Nanobody changes at an acidic site on the bacterial nucleoid-associated protein CMO66_06940

A surface crowded with carboxylates is awkward to bind, because each one that a binder covers gives up water and needs something in return. On the bacterial nucleoid-associated protein CMO66_06940, the site in question ran along an acidic loop and helix, with methionines among the charges and a glycine-rich loop alongside. The binder was a 121-residue nanobody.

Target sequence: MASLNKLMKQAMRAQQQAEEVQAQLSERTVESTSGGGAVKVVAKCDGAIQSIKIDPEALNPDDAEMLEDMLLTAVNTAISQGQSIQREEMGKITSGLGLPGMGM

Starting nanobody: EVQLVESGGGLVQPGGSLTLSCAASGFTVSGKSMAWYRQAPGKKRELVAGIASSGGPYYMDSVKGRFTISRDNAKNSVYLQMNSLRAEDTAVYYCARRGRRDSSGSYFSHWGQGTLVTVSS

Here is the predicted structure of the unmutated complex.
């Protein structure tokens, strides 16, 4: 009886903490560069891309495929870094509960 | 007609160095967008370093400061000097001529057959 109510309160607090962390993640950004700064990408830690900037000297049609590859790398890196931060922050909520398998 | 032939791959210990060569025929490397890519087992092919058509080099962050790309117009060749090699640099390395998209979105790209680099104790 009392242990079930305690578990329900713990689950509700974890859900609220996760919602708060997720909201904070949408305001937190990471930056990735590629090609020694030729491409710079900023991503939100919720997975959205905020900005892409390209050095004008990289804007040569004869180099289009290489620029595309640098962009692909920078975007994927920024998304991956944001995902790592998201996992780390959500892991703090799970760890603070001390109950593996509580579900998130 | 166009060919790119890589050479210089091999087995090297971590921390070692290796120079890859790419001999081009059927076109001149001068003024062309040339690049080195690599593909590790189970991974997608990825850009490593490039020389823009104007001559400026670009390096991916994973290799910047350790690898140097260069072009020798007299030998019609492109090189990749690899220093401070790590286990994660193990891959098949490809030389490529990259190009521009035409109005249909098609590329004029040519690839070499690849040379294997293994970094292992």
């Amino acid at each position: 009886m009392a242990s079930l109510n305690k578990l329900m309160k713990q689950a509700m607090r974890a859900q609220q903490q996760a919602e708060e962390v997720q909201a904070q993640l949408s305001e937190r950004t990471v930056e990735s560069t590629s090609g020694g700064g030729a491409v710079k990408v900023v991503a939100k830690c919720d997975g959205a891309i905020q900005s892409i900037k390209i050095d004008p000297e990289a804007l040569n049609p004869d180099d289009a495929e290489m620029l595309e590859d640098m962009l692909l790398t920078a975007v994927n890196t920024a998304i991956s870094q944001g995902q790592s931060i998201q996992r780390e922050e959500m892991g703090k909520i799970t760890s603070g509960l001390g109950l593996p398998g509580m579900g998130m | 007609e166009v060919q790119l032939v890589e050479s210089g791959g091999g087995l090297v210990q971590p921390g070692g160095s290796l120079t890859l060569s790419c001999a081009a025929s059927g076109f001149t490397v001068s003024g062309k967008s040339m690049a080195w890519y690599r593909q590790a087992p189970g991974k997608k092919r990825e850009l490593v370093a490039g020389i823009a058509s104007s001559g400026g080099p670009y390096y991916m962050d994973s290799v910047k400061g350790r690898f140097t790309i260069s072009r020798d117009n007299a030998k019609n060749s492109v090189y990749l000097q690899m220093n401070s090699l790590r286990a994660e640099d193990t891959a098949v390395y490809y030389c490529a001529r990259r190009g521009r998209r035409d109005s249909s979105g098609s590329y004029f790209s040519h690839w070499g057959q690849g040379t294997l680099v293994t970094v292992s104790s």

All structures and shifts in binding here were computed, not measured. Numbering is sequential along each chain rather than by an antibody scheme, and residues belong to the nanobody unless marked as the target's. Each round was built on and compared with the parent, meaning the best design up to that point.

1. S109P put proline into CDR3, where the serine had hydrogen-bonded to target E65. The predicted effect on binding was strongly unfavorable, and the starting design remained the parent. No reliable pose emerged, so there were no new contacts to inspect. Proline lacks both a hydroxyl and a backbone NH, and it may also have bent the loop.

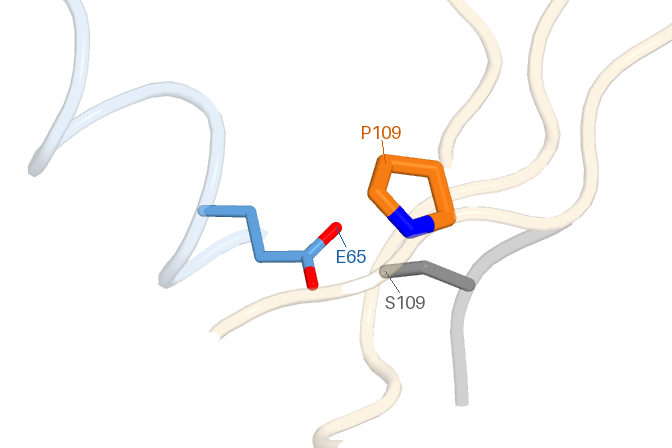
S109P beside target E65, with the old side chain in gray, the new one in orange and the target residue in blue. In every panel, a dashed line is a polar contact in that particular model; the text follows the consensus of the predictions, so the two can differ.

2. G50N/I51V/Y58R altered CDR2. G50 and I51 had only grazed target M66, while Y58 had rested against target G35, A38, M66 and M70. The variant was predicted to lose much of its affinity and was dropped. Its placement on the target was uncertain. A charge in that largely nonpolar patch, or crowding at position 50, could have been responsible.

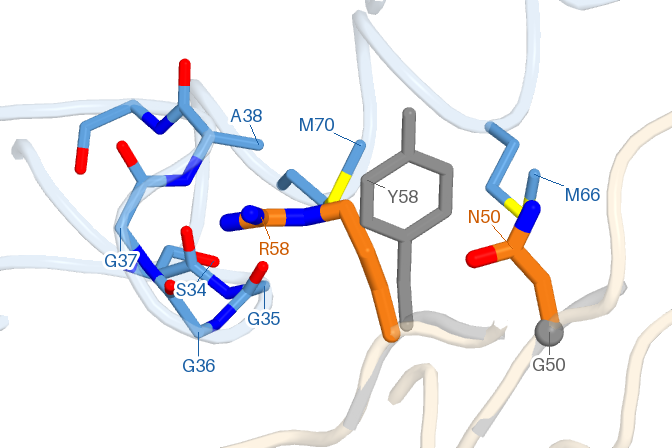
Y58R and G50N overlaid on the parent's pose, near target S34 through V39, M66 and M70.

3. G50F/Y59T replaced the same glycine at the edge of target M66, along with a CDR2 tyrosine whose backbone had hydrogen-bonded to the backbone of target G35 and G36. With these changes in the parent, modelled binding was greatly weakened, and neither was kept. No convincing complex formed. Both variants that enlarged G50 fared badly, which hinted at limited room, although that position was never changed alone.

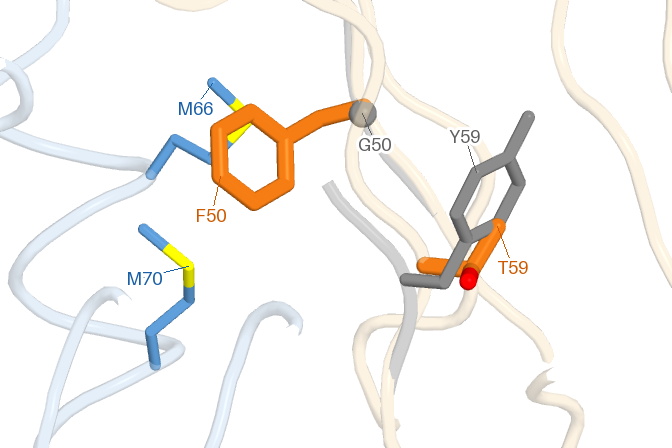
Y59T and G50F overlaid on the parent's pose, with target M66 and M70.

4. R101Y exchanged a CDR3 arginine that had formed a salt bridge with target E68. The prediction classed it as strongly affinity-reducing, so R101 stayed. The variant could not be placed with confidence. Tyrosine can donate a hydrogen bond but offers no positive charge, so the likeliest cost was the ion pair.

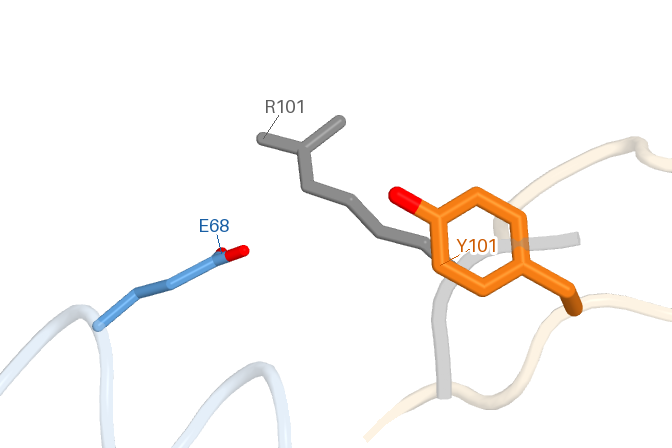
R101Y superimposed on the parent's pose, beside target E68.

5. S33D/A52V changed a CDR1 serine that had contacted and hydrogen-bonded to target D63, and a CDR2 alanine that had brushed target D63 and M66. Predicted binding trailed the parent's by a wide margin, and the pair was discarded. There was no dependable pose, but an aspartate facing target D63 would be expected to repel it. Valine's share of the loss was unknown.

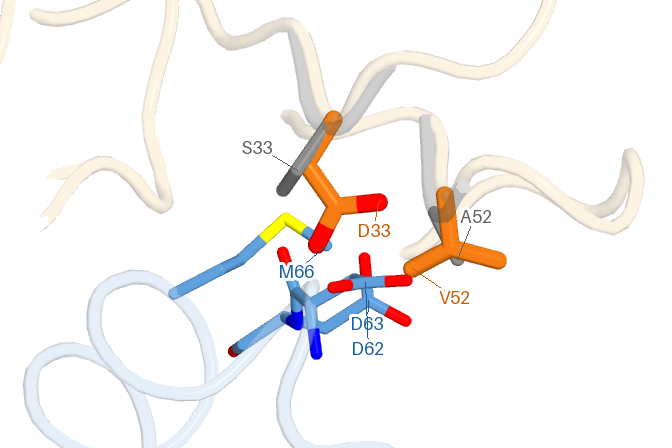
S33D and A52V overlaid on the parent's pose, with target D62, D63 and M66.

6. R100Y/Y107R/S109K reworked CDR3. R100 had lain against target P61 and D62, forming a salt bridge with the latter. Y107 had touched target E65 and hydrogen-bonded to target E68, and S109 had bonded to target E65. The computed verdict was strongly unfavorable, leaving the parent in place. With no trustworthy structure, the loss could not be assigned to one change, but extra net positive charge was evidently not enough.

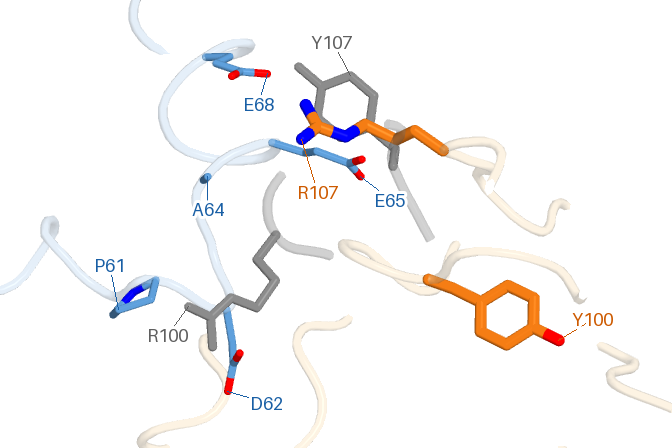
Y107R and R100Y with target P61, D62, A64, E65 and E68.

7. R101F/F108P replaced the salt-bridge partner of target E68 and a CDR3 phenylalanine that had scarcely reached target E65. The variant was expected to lose affinity heavily and was set aside. Its binding geometry was unresolved. The missing charge could have sufficed, as in round 4, and proline may have distorted the loop as well.

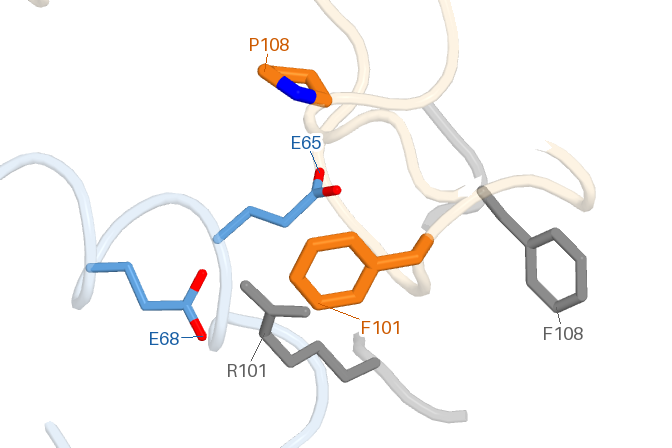
R101F and F108P superimposed on the parent's pose, near target E65 and E68.

8. S53R/R98Y/F108W spanned CDR2 and CDR3. S53 had hydrogen-bonded to target N60 and D63, R98 had formed salt bridges with target E65 and D69, and F108 had been marginal to target E65. Introducing these changes sharply weakened predicted binding, so the parent stood. No clear pose was obtained. One possibility was that arginine was too long for a spot where serine had bonded at close range.

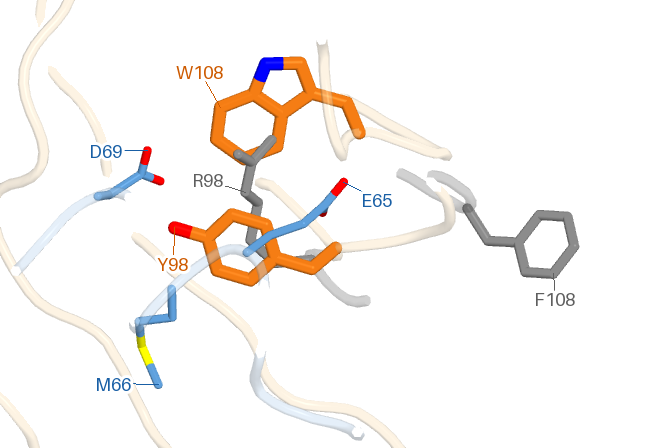
R98Y and F108W overlaid on the parent's pose, with target E65, M66 and D69.

9. G99N added a side chain to a CDR3 glycine that had hydrogen-bonded to target E65 through its backbone. The change was computed to be strongly affinity-reducing and went no further. The model settled on no reliable arrangement. Glycine probably allowed a close approach or a backbone shape that asparagine could not match.

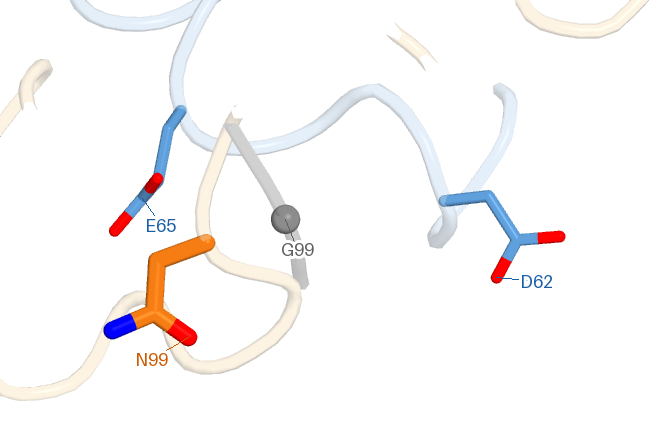
G99N laid onto the parent's pose, beside target D62 and E65.

10. R100Y, this time alone, replaced the arginine that had leaned on target P61 and paired with target D62. Modelled binding fell far short of the parent's, and R100 was retained. Again the pose was uncertain. The result suggested that this acidic loop needed its countercharge, and that R100Y alone could have accounted for round 6.

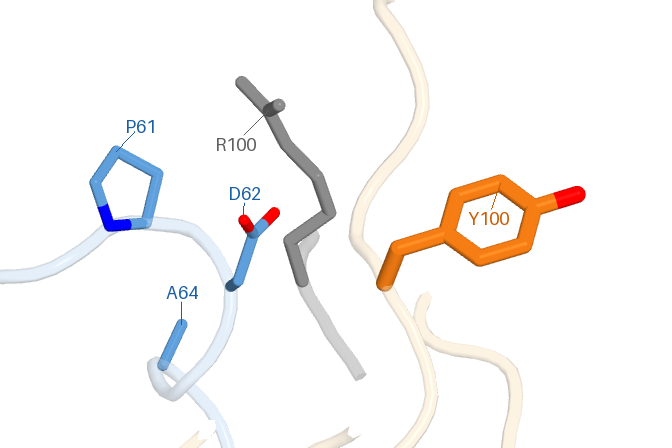
R100Y overlaid on the parent's pose, with target P61, D62 and A64.

11. A52S/S53P/G99Y changed the alanine bordering target D63 and M66, the serine bonded to target N60 and D63, and the glycine bonded to target E65. The predicted effect was highly unfavorable, and the set was rejected. No credible complex was available to inspect. Losing G99 had already proved costly, and proline at 53 would have removed hydrogen-bond donors facing the acidic loop.

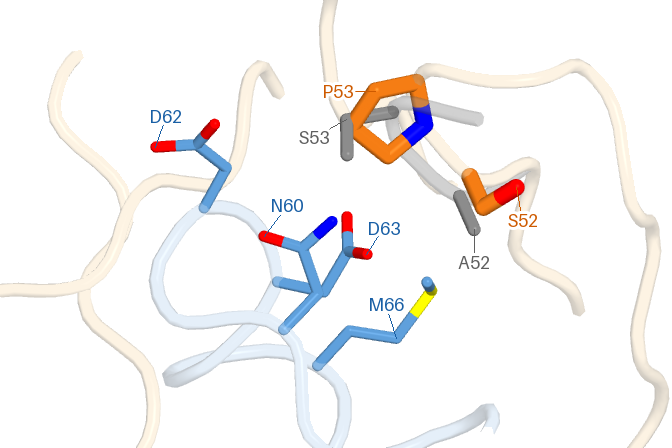
S53P and A52S laid onto the parent's pose, near target N60, D62, D63 and M66.

12. A52L/Y58H/R98L replaced the alanine near target D63 and M66, the tyrosine lying across target G35, A38, M66 and M70, and the arginine paired with target E65 and D69. The variant was predicted to keep roughly the parent's affinity and did not displace it. L52 reached target E57, A58, D63 and M66, and L98 lay against target E65 and M66. H58 touched target G35, A38 and M70 and hydrogen-bonded to that glycine's backbone. Elsewhere, Y107 gained contact with target A64, while framework D61 and K64 lost their contacts with target T33 and G36, respectively. Gains and losses may have cancelled.

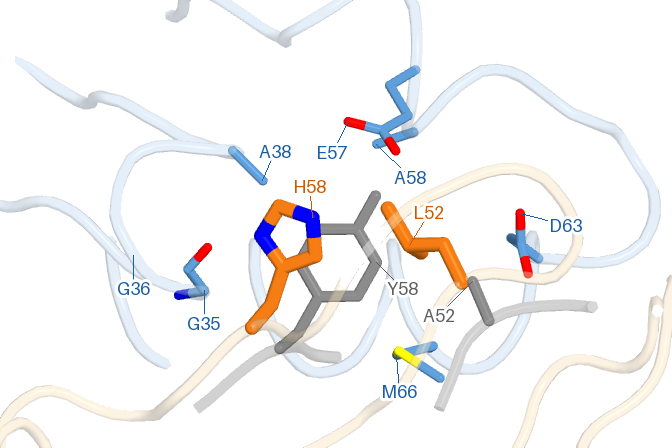
Y58H and A52L with target G35, G36, A38, E57, A58, D63 and M66.

13. R98L isolated the change at the arginine that had bridged to target E65 and D69. When it was introduced, predicted binding improved, and this variant became the parent. Leucine nestled against target E65 and M66, and Y107 picked up target A64. The salt bridges were gone, as were Y58's contact with target M66 and G99's hydrogen bonds to target E65. Covering methionine with an aliphatic side chain was plausibly worth more than ion pairs that required stripping water from the charges. By comparison, A52L and Y58H together appeared to have offset this benefit in round 12.

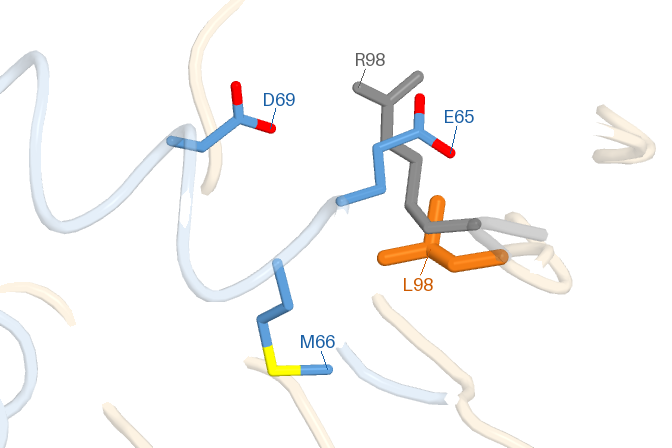
R98L with target E65, M66 and D69.

14. S33Y/R101T replaced the serine hydrogen-bonded to target D63 and the arginine paired with target E68. The prediction marked the pair as strongly affinity-reducing, so the R98L parent stayed. No well-defined pose resulted. Tyrosine may have been too bulky at 33, and every variant lacking R101 had now fared badly, consistent with a need for that salt bridge.

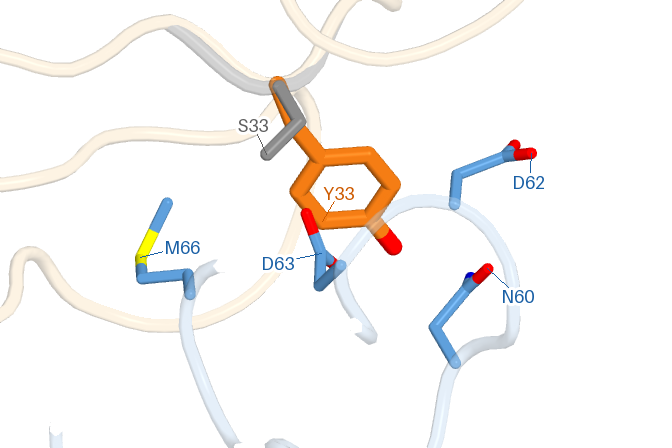
S33Y overlaid on the parent's pose, near target N60, D62, D63 and M66.

15. S53T added a methyl group to the CDR2 serine that had hydrogen-bonded to target N60 and D63. Computed binding surpassed the parent's, and the change was carried forward. Threonine kept the side-chain and backbone bonds to target D63, gave up the one to target N60, and fitted against target D62 and D63. G99 also regained its bond to the backbone of target E65. The methyl probably improved packing while preserving a hydroxyl suited to the aspartate.

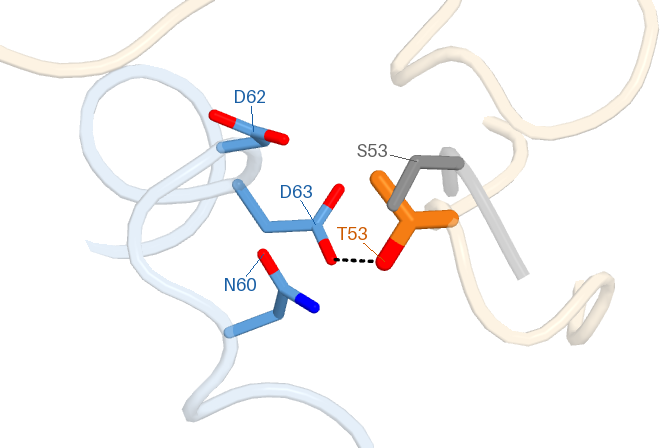
S53T with target N60, D62 and D63.

16. G56T/Y59P/S106R changed G56 in CDR2 and S106 in CDR3, neither in steady contact with the target, plus Y59, whose backbone had bonded to target G35 and G36. The predicted effect was favorable, and all three entered the parent. T56 hydrogen-bonded to target E57, P59 kept the backbone bonds, presumably through its carbonyl, and R106 found no lasting partner. D61 gained contact with target T33 and a bond to the backbone of target G36, while G99 added a bond to target E65. The new bonds, stiffening by proline or long-range attraction from arginine could each have helped, but their effects were not separated.

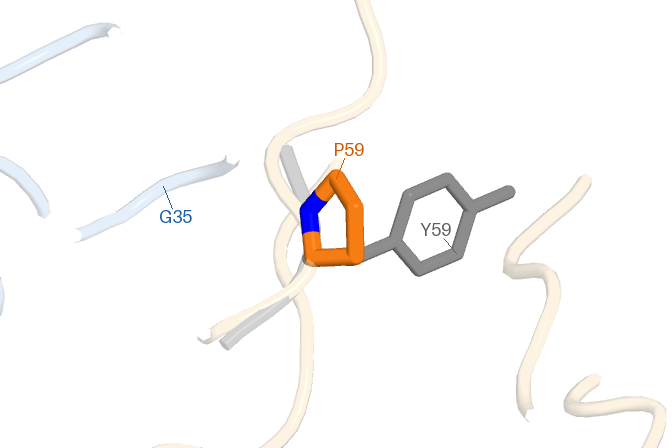
Y59P beside target G35.

17. Y107R/S109T changed a CDR3 tyrosine that had lain along target A64, E65 and E68, hydrogen-bonding to the last, and a serine that by then only skimmed target E65. The variant was predicted to gain affinity and became the parent. R107 rested on target E65 and formed a salt bridge with target D69, the former partner of R98. T109 bonded to target E65 through both side chain and backbone, and the backbones of F108 and G99 gained bonds to target E65 and A64, respectively. This network apparently outweighed the loss of the T56 bond to target E57, the D61 bond to target G36 and the L98 contact with target E65. Neither change was tested alone, but Y107R had also appeared in round 6, a reminder that a poor combination need not rule out its members.

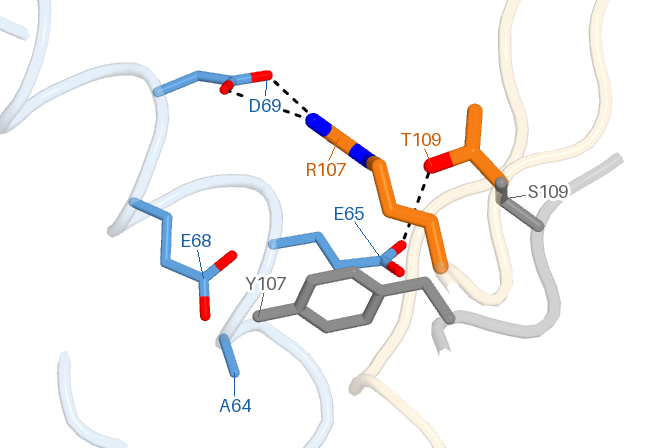
Y107R and S109T with target A64, E65, E68 and D69.

The best design overall came from round 17 and carried S53T/G56T/Y59P/R98L/S106R/Y107R/S109T. Its predicted binding was far better than that of the start, and its interface was modelled with confidence.

Final nanobody: EVQLVESGGGLVQPGGSLTLSCAASGFTVSGKSMAWYRQAPGKKRELVAGIATSGTPYPMDSVKGRFTISRDNAKNSVYLQMNSLRAEDTAVYYCARLGRRDSSGRRFTHWGQGTLVTVSS

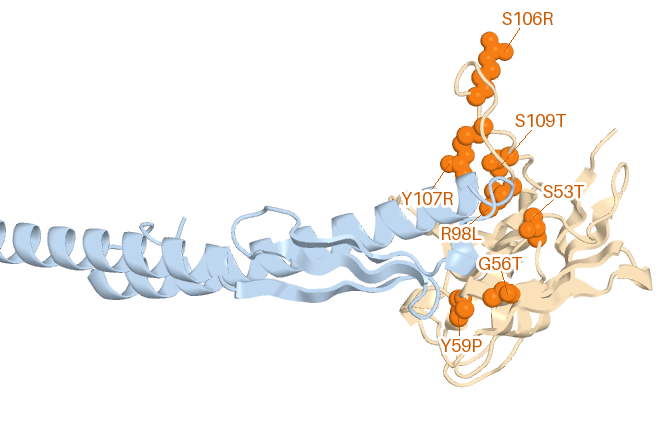
The whole final complex, with the target in pale blue, the nanobody in pale orange and the side chains that differ from the start as orange spheres.

For this target, the predictions favored arginines aimed at particular carboxylates: R100 at target D62, R101 at target E68 and, in combination with T109, R107 at target D69. They favored small hydroxyl residues at 33 and 53 facing target D63, with threonine ahead of serine at 53, and at 109 facing target E65. Position 99 did best as glycine, its backbone close to the target helix.

The target's methionines were best matched by nonpolar surfaces. Leucine beat arginine at 98 beside target M66, while Y58 and M60 covered target M70. Position 59 held the target's glycine-rich loop through its backbone, as either tyrosine or proline. Framework Y37, L47, D61 and K64 completed the interface but, like M60, were never varied.

The predictions argued against tyrosine in place of R100 or R101, added bulk at 99 and proline at 109. Less certainly, since the evidence came only from combinations, they also disfavored enlarging G50, putting an acid or a large ring at 33, and placing arginine at 53 or 58.